# Binding an exposed strand of an MBG domain-containing protein

The edge of a β-sheet poses a twofold chemical problem: its backbone needs hydrogen-bond partners in the proper geometry, and the polar and nonpolar side chains around it need a matching surface. Here the target is an MBG domain-containing protein, and the binder is an 83-residue miniprotein.

Target sequence: MINPATYNITAYQGATYDLNMTWAIGGTAVNLTGYTAAMQVKENASSTASVLSLTNGSGITLGGTAGTIAISVSAITMGSATPGNYVYDLELNSGGQVTRLIQGGFAIQAEVTK

Starting binder: SPGAFPLPGPYIELIFEKDPRLQIYLFIRPDAETLPVQVILDGEQIDLEATPEQVDRALELWEAGDYEALRAYLEEIREENEQ

Here is the predicted structure of the unmutated complex.
């Protein structure tokens, strides 16, 4: 059984969140041409509602032959999210074959100073 | 990536390069409890194995700009790895 890699995210309400990654096998970037991607941030894995829902073209940019995956959540979008400790995963899809690359905690911290 | 870690299987490389003094490379792998971490600080390379929690703490120190605390924490992890 193959599980996704684990990486825990901390983001701040009202601030832009960016994360850039490269998927590689044996040092060679995976060609992501033709892939789609989705990332959902939820209270738990069984939740039907997401606090953040990103797709390629809307918060996720795939870099084709470079194997890059850029995550970007705008300050406005992050500002509308309720602070809390969530979970997320990132799925890539190629021709109906879904690969869950990365998962973990997704904390959204409230601003301290008001 | 310069291939600092010859990983035999799939991994995800994360690069934190927003500081000219500091680069942090995380090489996260499926089903791993720890991940290889390469830190380049002022041209010095520090290679570690860290848990997700240790990575979280290191990144918090980096975002706070507390490089002295960050260096001390990374060395603590490295010493732990060498035992």
């Amino acid at each position: 059984m193959i599980n996704p890699a684990t990486y825990n995210i901390t983001a701040y309400q009202g601030a832009t969140y960016d994360l850039n990654m490269t998927w590689a096998i044996g040092g060679t970037a995976v060609n992501l041409t033709g892939y789609t991607a989705a990332m959902q941030v939820k209270e738990n894995a069984s939740s039907t509602a997401s606090v953040l829902s990103l797709t390629n073209g809307s918060g996720i940019t795939l870099g084709g032959t470079a194997g890059t995956i850029a995550i970007s959540v705008s300050a406005i979008t992050m500002g509308s999210a309720t602070p809390g400790n969530y979970v997320y995963d990132l799925e890539l899809n190629s021709g109906g074959q879904v690969t869950r690359l990365i998962q973990g905690g997704f904390a959204i911290q409230a601003e301290v100073t008001k | 990536s310069p291939g600092a870690f010859p990983l035999p299987g799939p991994y995800i490389e994360l690069i934190f390069e927003k500081d000219p003094r500091l680069q942090i490379y995380l090489f996260i792998r499926p089903d791993a409890e720890t991940l290889p971490v390469q830190v380049i600080l002022d041209g010095e390379q520090i290679d570690l194995e860290a848990t997700p929690e240790q990575v979280d703490r290191a990144l918090e120190l980096w975002e706070a700009g507390d490089y002295e605390a960050l260096r001390a924490y990374l060395e603590e992890i490295r010493e732990e790895n060498e035992q």

All structures and binding changes below are computed predictions, not measurements.

At the start, binder G9, Y11 and E13, in and just before the first strand, form backbone hydrogen bonds with target G26, A24 and T22, respectively. Binder I12 lies against target M21 and L101, while binder L14, F16 and L59 gather around target Y7. Each round mutates the best design so far. Residues belong to the binder unless marked as the target's.

## The first strand and its neighbours

Round 1 combines L7->Q and L14->E, a pair predicted to be strongly unfavorable for binding. Loop residue L7 only grazes target G26 and G27, whereas L14 rests on target Y7 and M21. The variant cannot be placed reliably on the target and is dropped. Burying a carboxylate among nonpolar groups is a plausible cause, though neither mutation is tested alone.

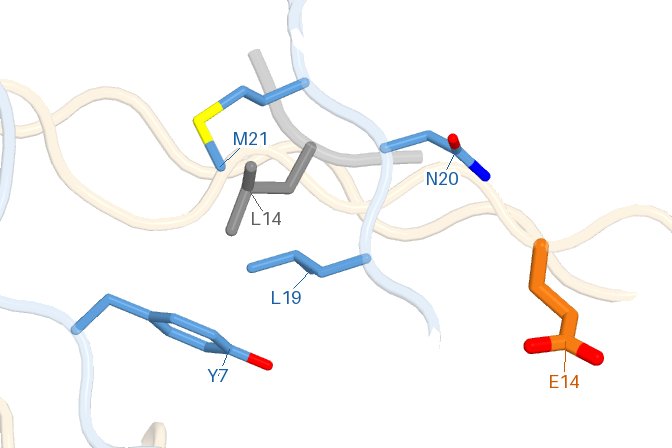
L14->E laid onto the earlier design's pose near target Y7, L19, N20 and M21, with the old side chain gray, the new one orange and target residues blue. Only one of the repeated predictions is pictured each time, with dashes for its possible hydrogen bonds; some don't hold up in repeat predictions, and the text doesn't count them.

Following F5->Y and E13->T in round 2, the modelled complex is about equally stable, and neither is kept. Y5 brushes target G27 from a loop position that had no lasting contact. T13 retains the hydrogen bond to target T22, as expected of a bond made by the backbone. Elsewhere, I15 gains contact with target N20, and D31 loses its hydrogen bond to target N3.

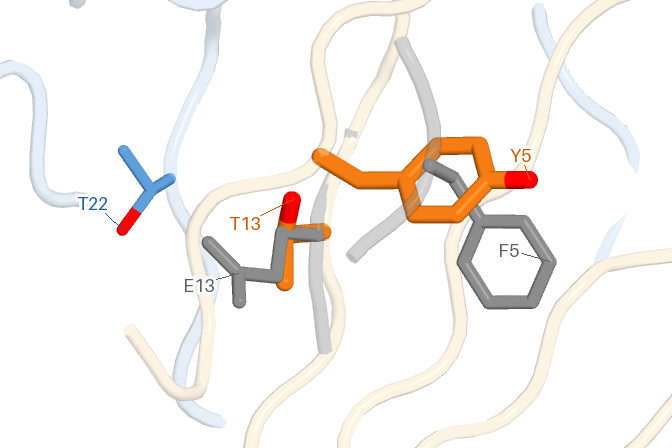
E13->T and F5->Y, shown with target T22.

In round 3, the outcome of Y11->W with L59->V is a large predicted loss of binding. Beforehand, Y11 covers target A24 and G27, and L59 reaches from the first helix to target Y7. The variant has no dependable binding geometry and is discarded. The bulkier indole may fit poorly, or valine may be too short and less suited to a helix.

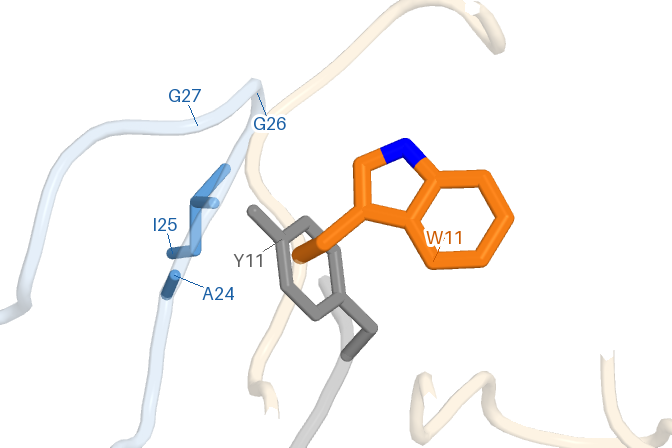
Y11->W laid onto the earlier design's pose, with target A24, I25, G26 and G27.

Round 4 pairs Y11->N with L14->K, which is computed to be strongly unfavorable. Again no trustworthy complex emerges, so the starting design stands. Asparagine removes the ring lying on target A24 and G27, and lysine brings a charge toward target Y7 and M21. Both charges at position 14 now accompany large losses, suggesting a need for a nonpolar side chain, although each comes with a second mutation.

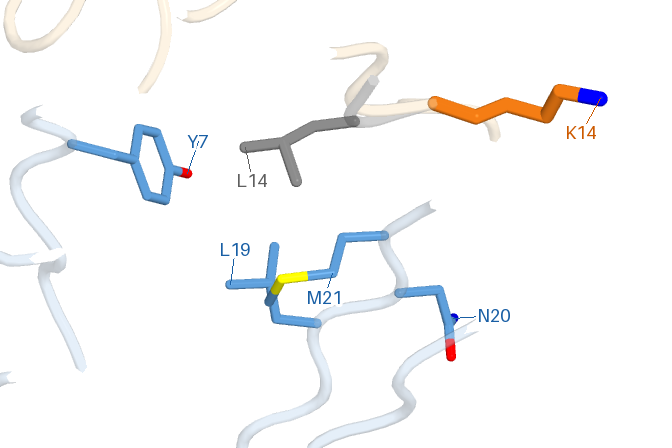
L14->K laid onto the earlier design's pose, with target Y7, L19, N20 and M21.

## The second strand and the helices

Following I28->V and P52->Q in round 5, the complex is predicted to be much more stable, and both are carried forward. In the second strand, I28 contacts target A5 and I102; the smaller valine keeps only the former. In the first helix, P52 makes no lasting contact, whereas Q52 lies against target Y7 and N8 and hydrogen-bonds to the latter's backbone. P10 and P30 also gain contact with target M1, and I15 with target N20. The glutamine's reach, or the removal of a helical proline, may contribute, but the gain belongs to the pair.

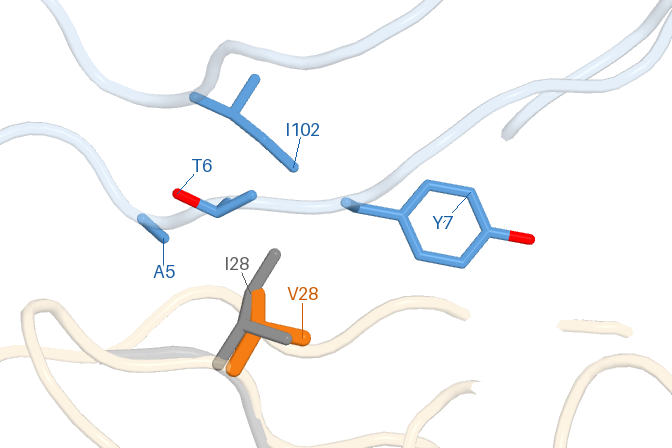
I28->V, shown with target A5, T6, Y7 and I102.

The outcome of E79->R in round 6 is a predicted loss of binding, so glutamate stays. Neither residue engages the target from this position in the second helix, and the contacts do not explain the cost of reversing its charge.

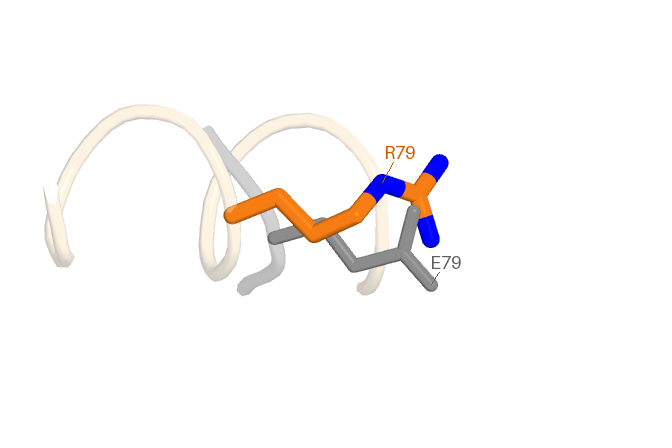
E79->R, with no target residue near enough to draw.

Round 7 introduces L35->M and D56->E, a combination predicted to be favorable, and both are kept. Position 35, in the third strand, has no persistent target contact with either side chain. D56 in the first helix has none either, but E56 hydrogen-bonds to target N8, plausibly because its extra methylene lets the carboxylate reach the amide. L26 settles against target Y7 and D31 against target N3, while Q52 loses its bond to the backbone of target N8. The two mutations' contributions cannot be separated.

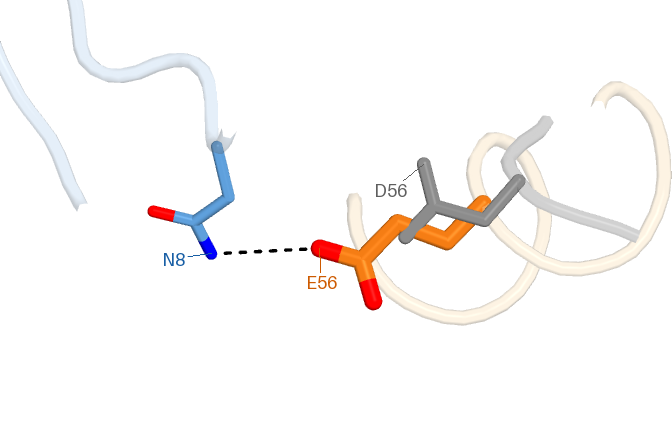
D56->E, shown with target N8.

Following G3->N and L26->I in round 8, the modelled complex is more stable, and this becomes the best design so far. Binder position 3, in a loop, stays free of lasting contacts, and I26 in the second strand only skims target Y7, where leucine sat firmly. However, V28 now meets that ring, and Q52 hydrogen-bonds to the backbone of target T6 and N8. Packing is lost between L14 and target I102, I15 and target M21, and D31 and target N3. The pair may help by subtly reseating the binder.

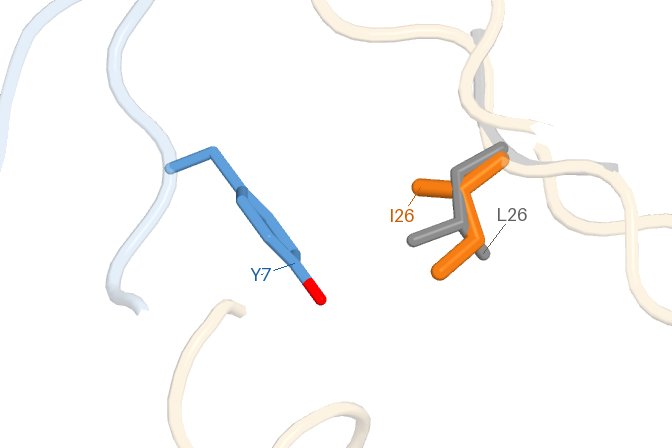
L26->I, shown with target Y7.

## The first strand and its flanking loops

In round 9, the outcome of Y11->L is weaker predicted binding, and tyrosine is retained. Leucine preserves the backbone hydrogen bond to target A24 but gives up the packing on target A24 and G27. This isolated change suggests that a broad, flat ring covers these small residues better than a branched aliphatic chain does.

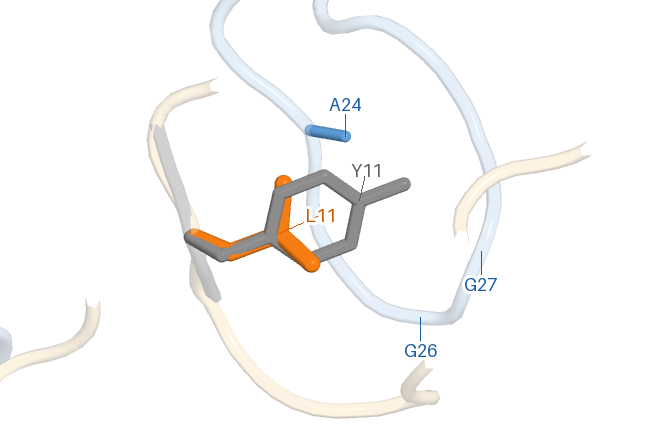
Y11->L, shown with target A24, G26 and G27.

Round 10 makes G9->D and K18->G, which together are predicted to be strongly unfavorable and are dropped. These loop positions flank the first strand. D9 loses glycine's backbone hydrogen bond to target G26 and only grazes target A24 and G26, while G18 abolishes the salt bridge from lysine to target D18. P10 gains contact with target I25, but loosening both ends of the strand probably outweighs that.

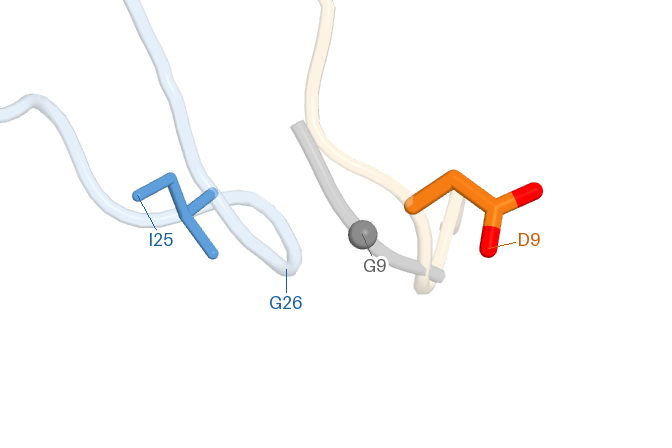
G9->D, shown with target I25 and G26.

Following P10->S and E56->F in round 11, the computed stability is about the same, and neither is adopted. At the start of the first strand, position 10 trades contact with target M1 for contact with target I2 and a hydrogen bond to target W23. Position 56 trades its hydrogen bond to target N8 for packing against target T10. These exchanges may offset each other.

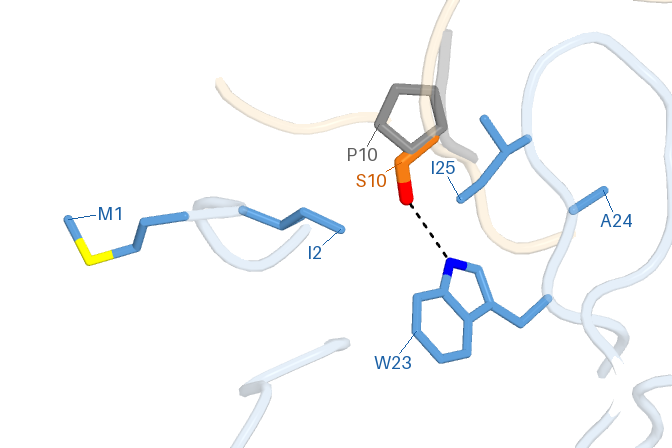
P10->S, shown with target M1, I2, W23, A24 and I25.

The outcome of F16->A with R29->V in round 12 is a large predicted loss of binding, and the pair is discarded. F16 rests on target L19, which alanine does not reach. In a loop, R29 lightly touches target A5, and valine makes no lasting contact. P30 gains contact with target A5, but I15 leaves target N20 and the salt bridge from K18 to target D18 breaks. Removing the phenyl ring may release this end of the strand, although a role for R29 is not excluded.

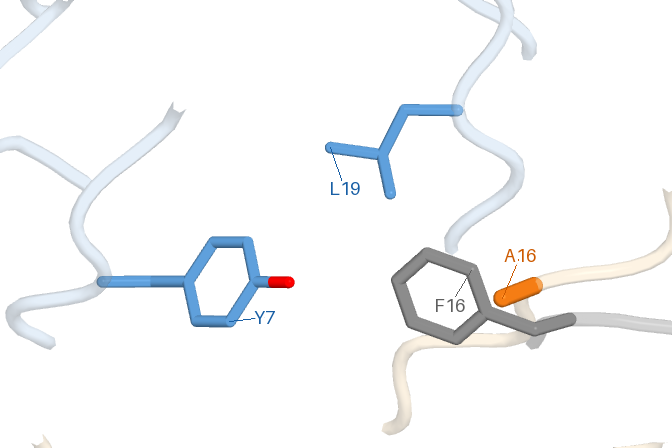
F16->A, shown with target Y7 and L19.

Round 13 tests P6->N alone, which is predicted to be favorable and is carried forward. Neither residue makes a steady contact from this loop, yet binder N3 now lies against target G27, and D31 regains its packing on target N3. The effect appears indirect: freeing the backbone from proline's ring may let the loop approach the target.

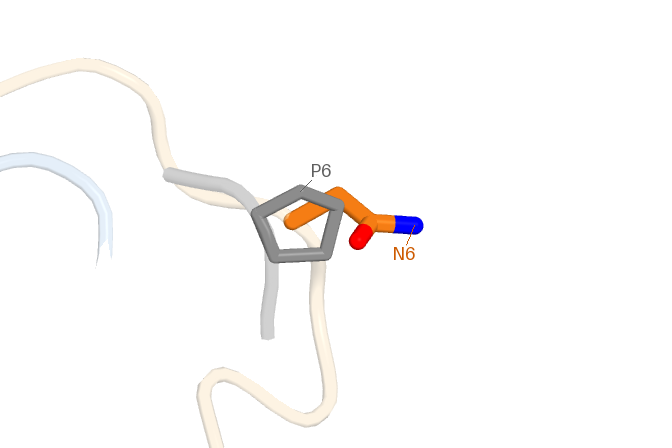
P6->N, with no target residue near enough to draw.

Following P8->Q and P10->L in round 14, the modelled complex is much less stable, so both prolines stay. Q8 loses a glancing loop contact with target G26. P10 by now only brushes target A24 and I25, whereas L10 presses against target I2, W23 and I25. Meanwhile, I12 loses target W23 and L101, and binder N3 leaves target G27. The pair appears to gain new packing at the expense of a more valuable existing fit.

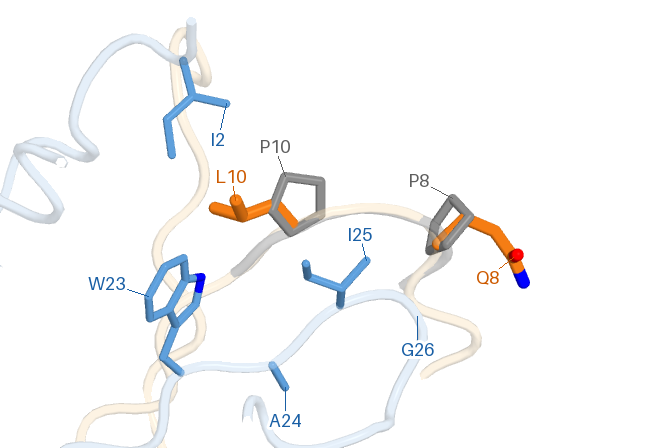
P10->L and P8->Q, shown with target I2, W23, A24, I25 and G26.

## Around target Y7 and the rim of the site

In round 15, the outcome of F16->Y is a predicted loss of binding, and phenylalanine remains. Tyrosine keeps the contact with target L19 and adds a hydrogen bond to target Y7, but E63 in the first helix loses contact with target Y12. Accommodating the hydroxyl may, in this setting, cost more than the new bond returns.

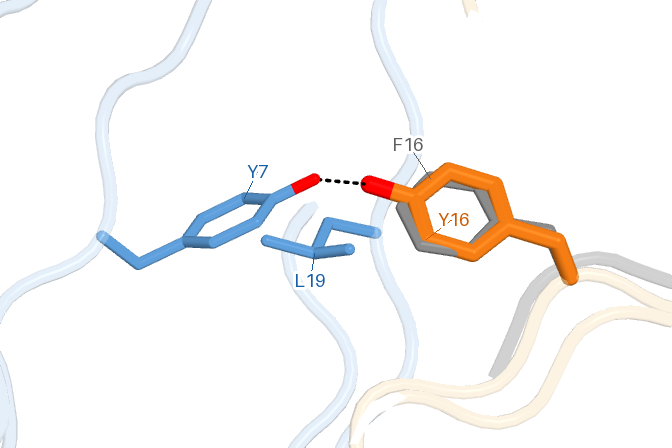
F16->Y, shown with target Y7 and L19.

Round 16 combines G9->S and I26->D, computed to be strongly unfavorable. Beforehand, G9 hydrogen-bonds to the backbone of target G26, and I26 skims target Y7. The variant has no reliable placement and is dropped. Serine may disfavor a backbone shape open to glycine, while aspartate puts a charged, poor strand former at a nonpolar position. Either could be responsible.

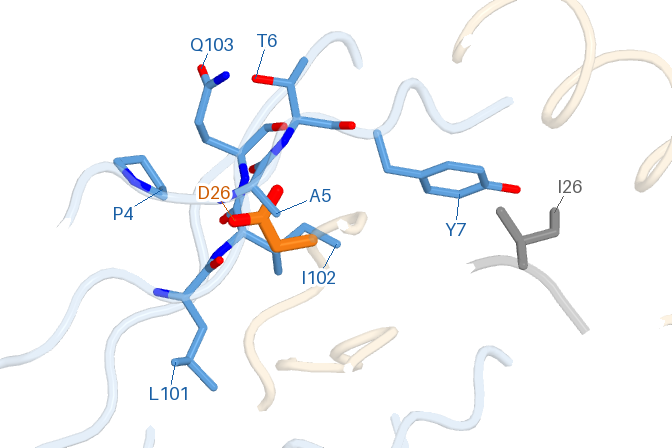
I26->D laid onto the earlier design's pose, with target P4, A5, T6, Y7, L101, I102 and Q103.

Following F16->Y and P30->R in round 17, the complex is predicted to be about equally stable, and neither is kept. Y16 again contacts target L19 and bonds to target Y7. Loop residue P30 only grazes target N3, P4 and A5, whereas R30 packs against target N3, and D31 loses its hold on that residue. P10 gains target I25 and I26 gains target Y7, while I12 loses target W23. Comparison with round 15 suggests that arginine offsets the tyrosine's cost, though it is not tested alone.

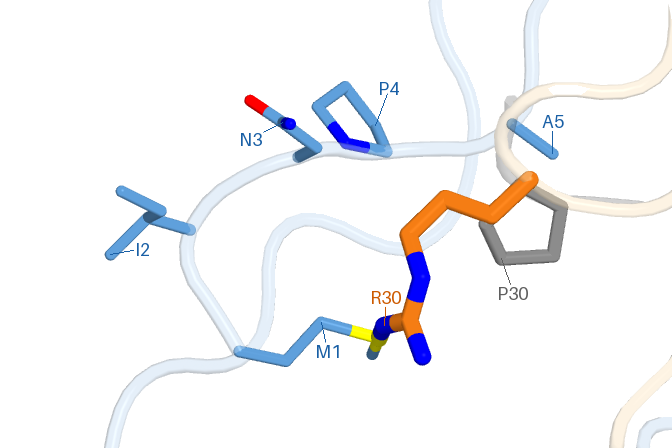
P30->R, shown with target M1, I2, N3, P4 and A5.

The outcome of G9->N with E63->R in round 18 is weaker predicted binding, and both are dropped. N9 loses the backbone bond to target G26 and only brushes target A24, I25 and G26. R63 keeps glutamate's contact with target Y12 and adds a hydrogen bond to it. Aspartate, serine and asparagine at position 9 all accompany losses, which points to a preference for glycine, although none is an isolated change.

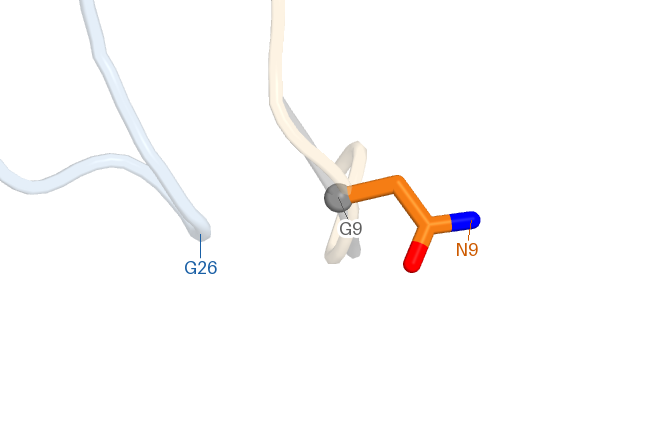
G9->N, shown with target G26.

Round 19 makes D31->N, with no real predicted effect on binding, and aspartate stays. The amide keeps this loop's hydrogen bond to target N3 but not the accompanying packing, suggesting that neither that packing nor the negative charge matters much.

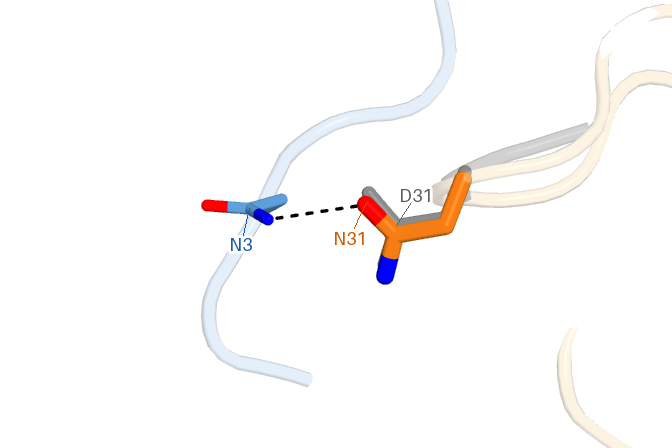
D31->N, shown with target N3.

## The whole interface

The best design overall comes from round 13 and is predicted to bind far better than the start, with a confidently modelled interface. It carries G3->N, P6->N, L26->I, I28->V, L35->M, P52->Q and D56->E.

Final binder: SPNAFNLPGPYIELIFEKDPRLQIYIFVRPDAETMPVQVILDGEQIDLEATQEQVERALELWEAGDYEALRAYLEEIREENEQ

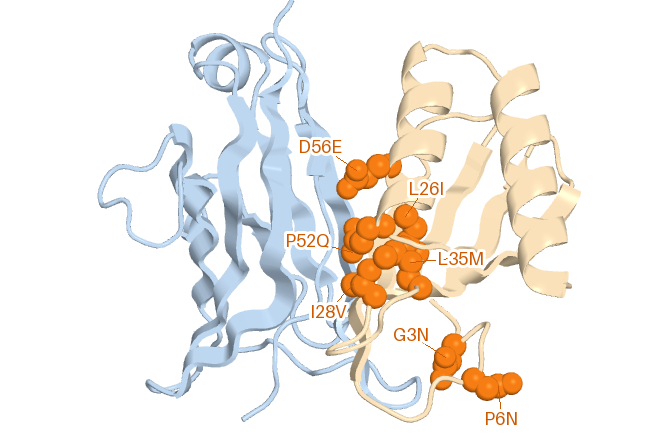
The final complex, with the target pale blue, the binder pale orange and side chains that differ from the start as orange spheres.

The predictions favor a binder that extends the target's sheet, with G9, Y11, E13 and I15 pairing through their backbones with target G26, A24, T22 and N20. Along this stretch they favor glycine at 9, tyrosine at 11 over target A24 and G27, and nonpolar I12, L14 and F16 against the surface formed by target Y7, L19, M21, W23 and L101. Just beyond, K18 supplies a positive charge for target D18.

Around the strand, the favored combinations place compact nonpolar residues at 26 and 28, near target A5 and Y7, and long polar side chains at 52 and 56, reaching target T6 and N8. Away from direct contact, asparagine is preferred to proline at 6, and glutamate to arginine at 79.

The predictions argue against leucine at 11 and against tyrosine at 16 on its own. With the lesser certainty of paired mutations, they also disfavor charges at 14 or 26, replacing G9, tryptophan or asparagine at 11, and removing the side chains at 16 or 18. An added hydrogen bond or packing contact does not by itself improve predicted binding, particularly when an established contact is lost along the way.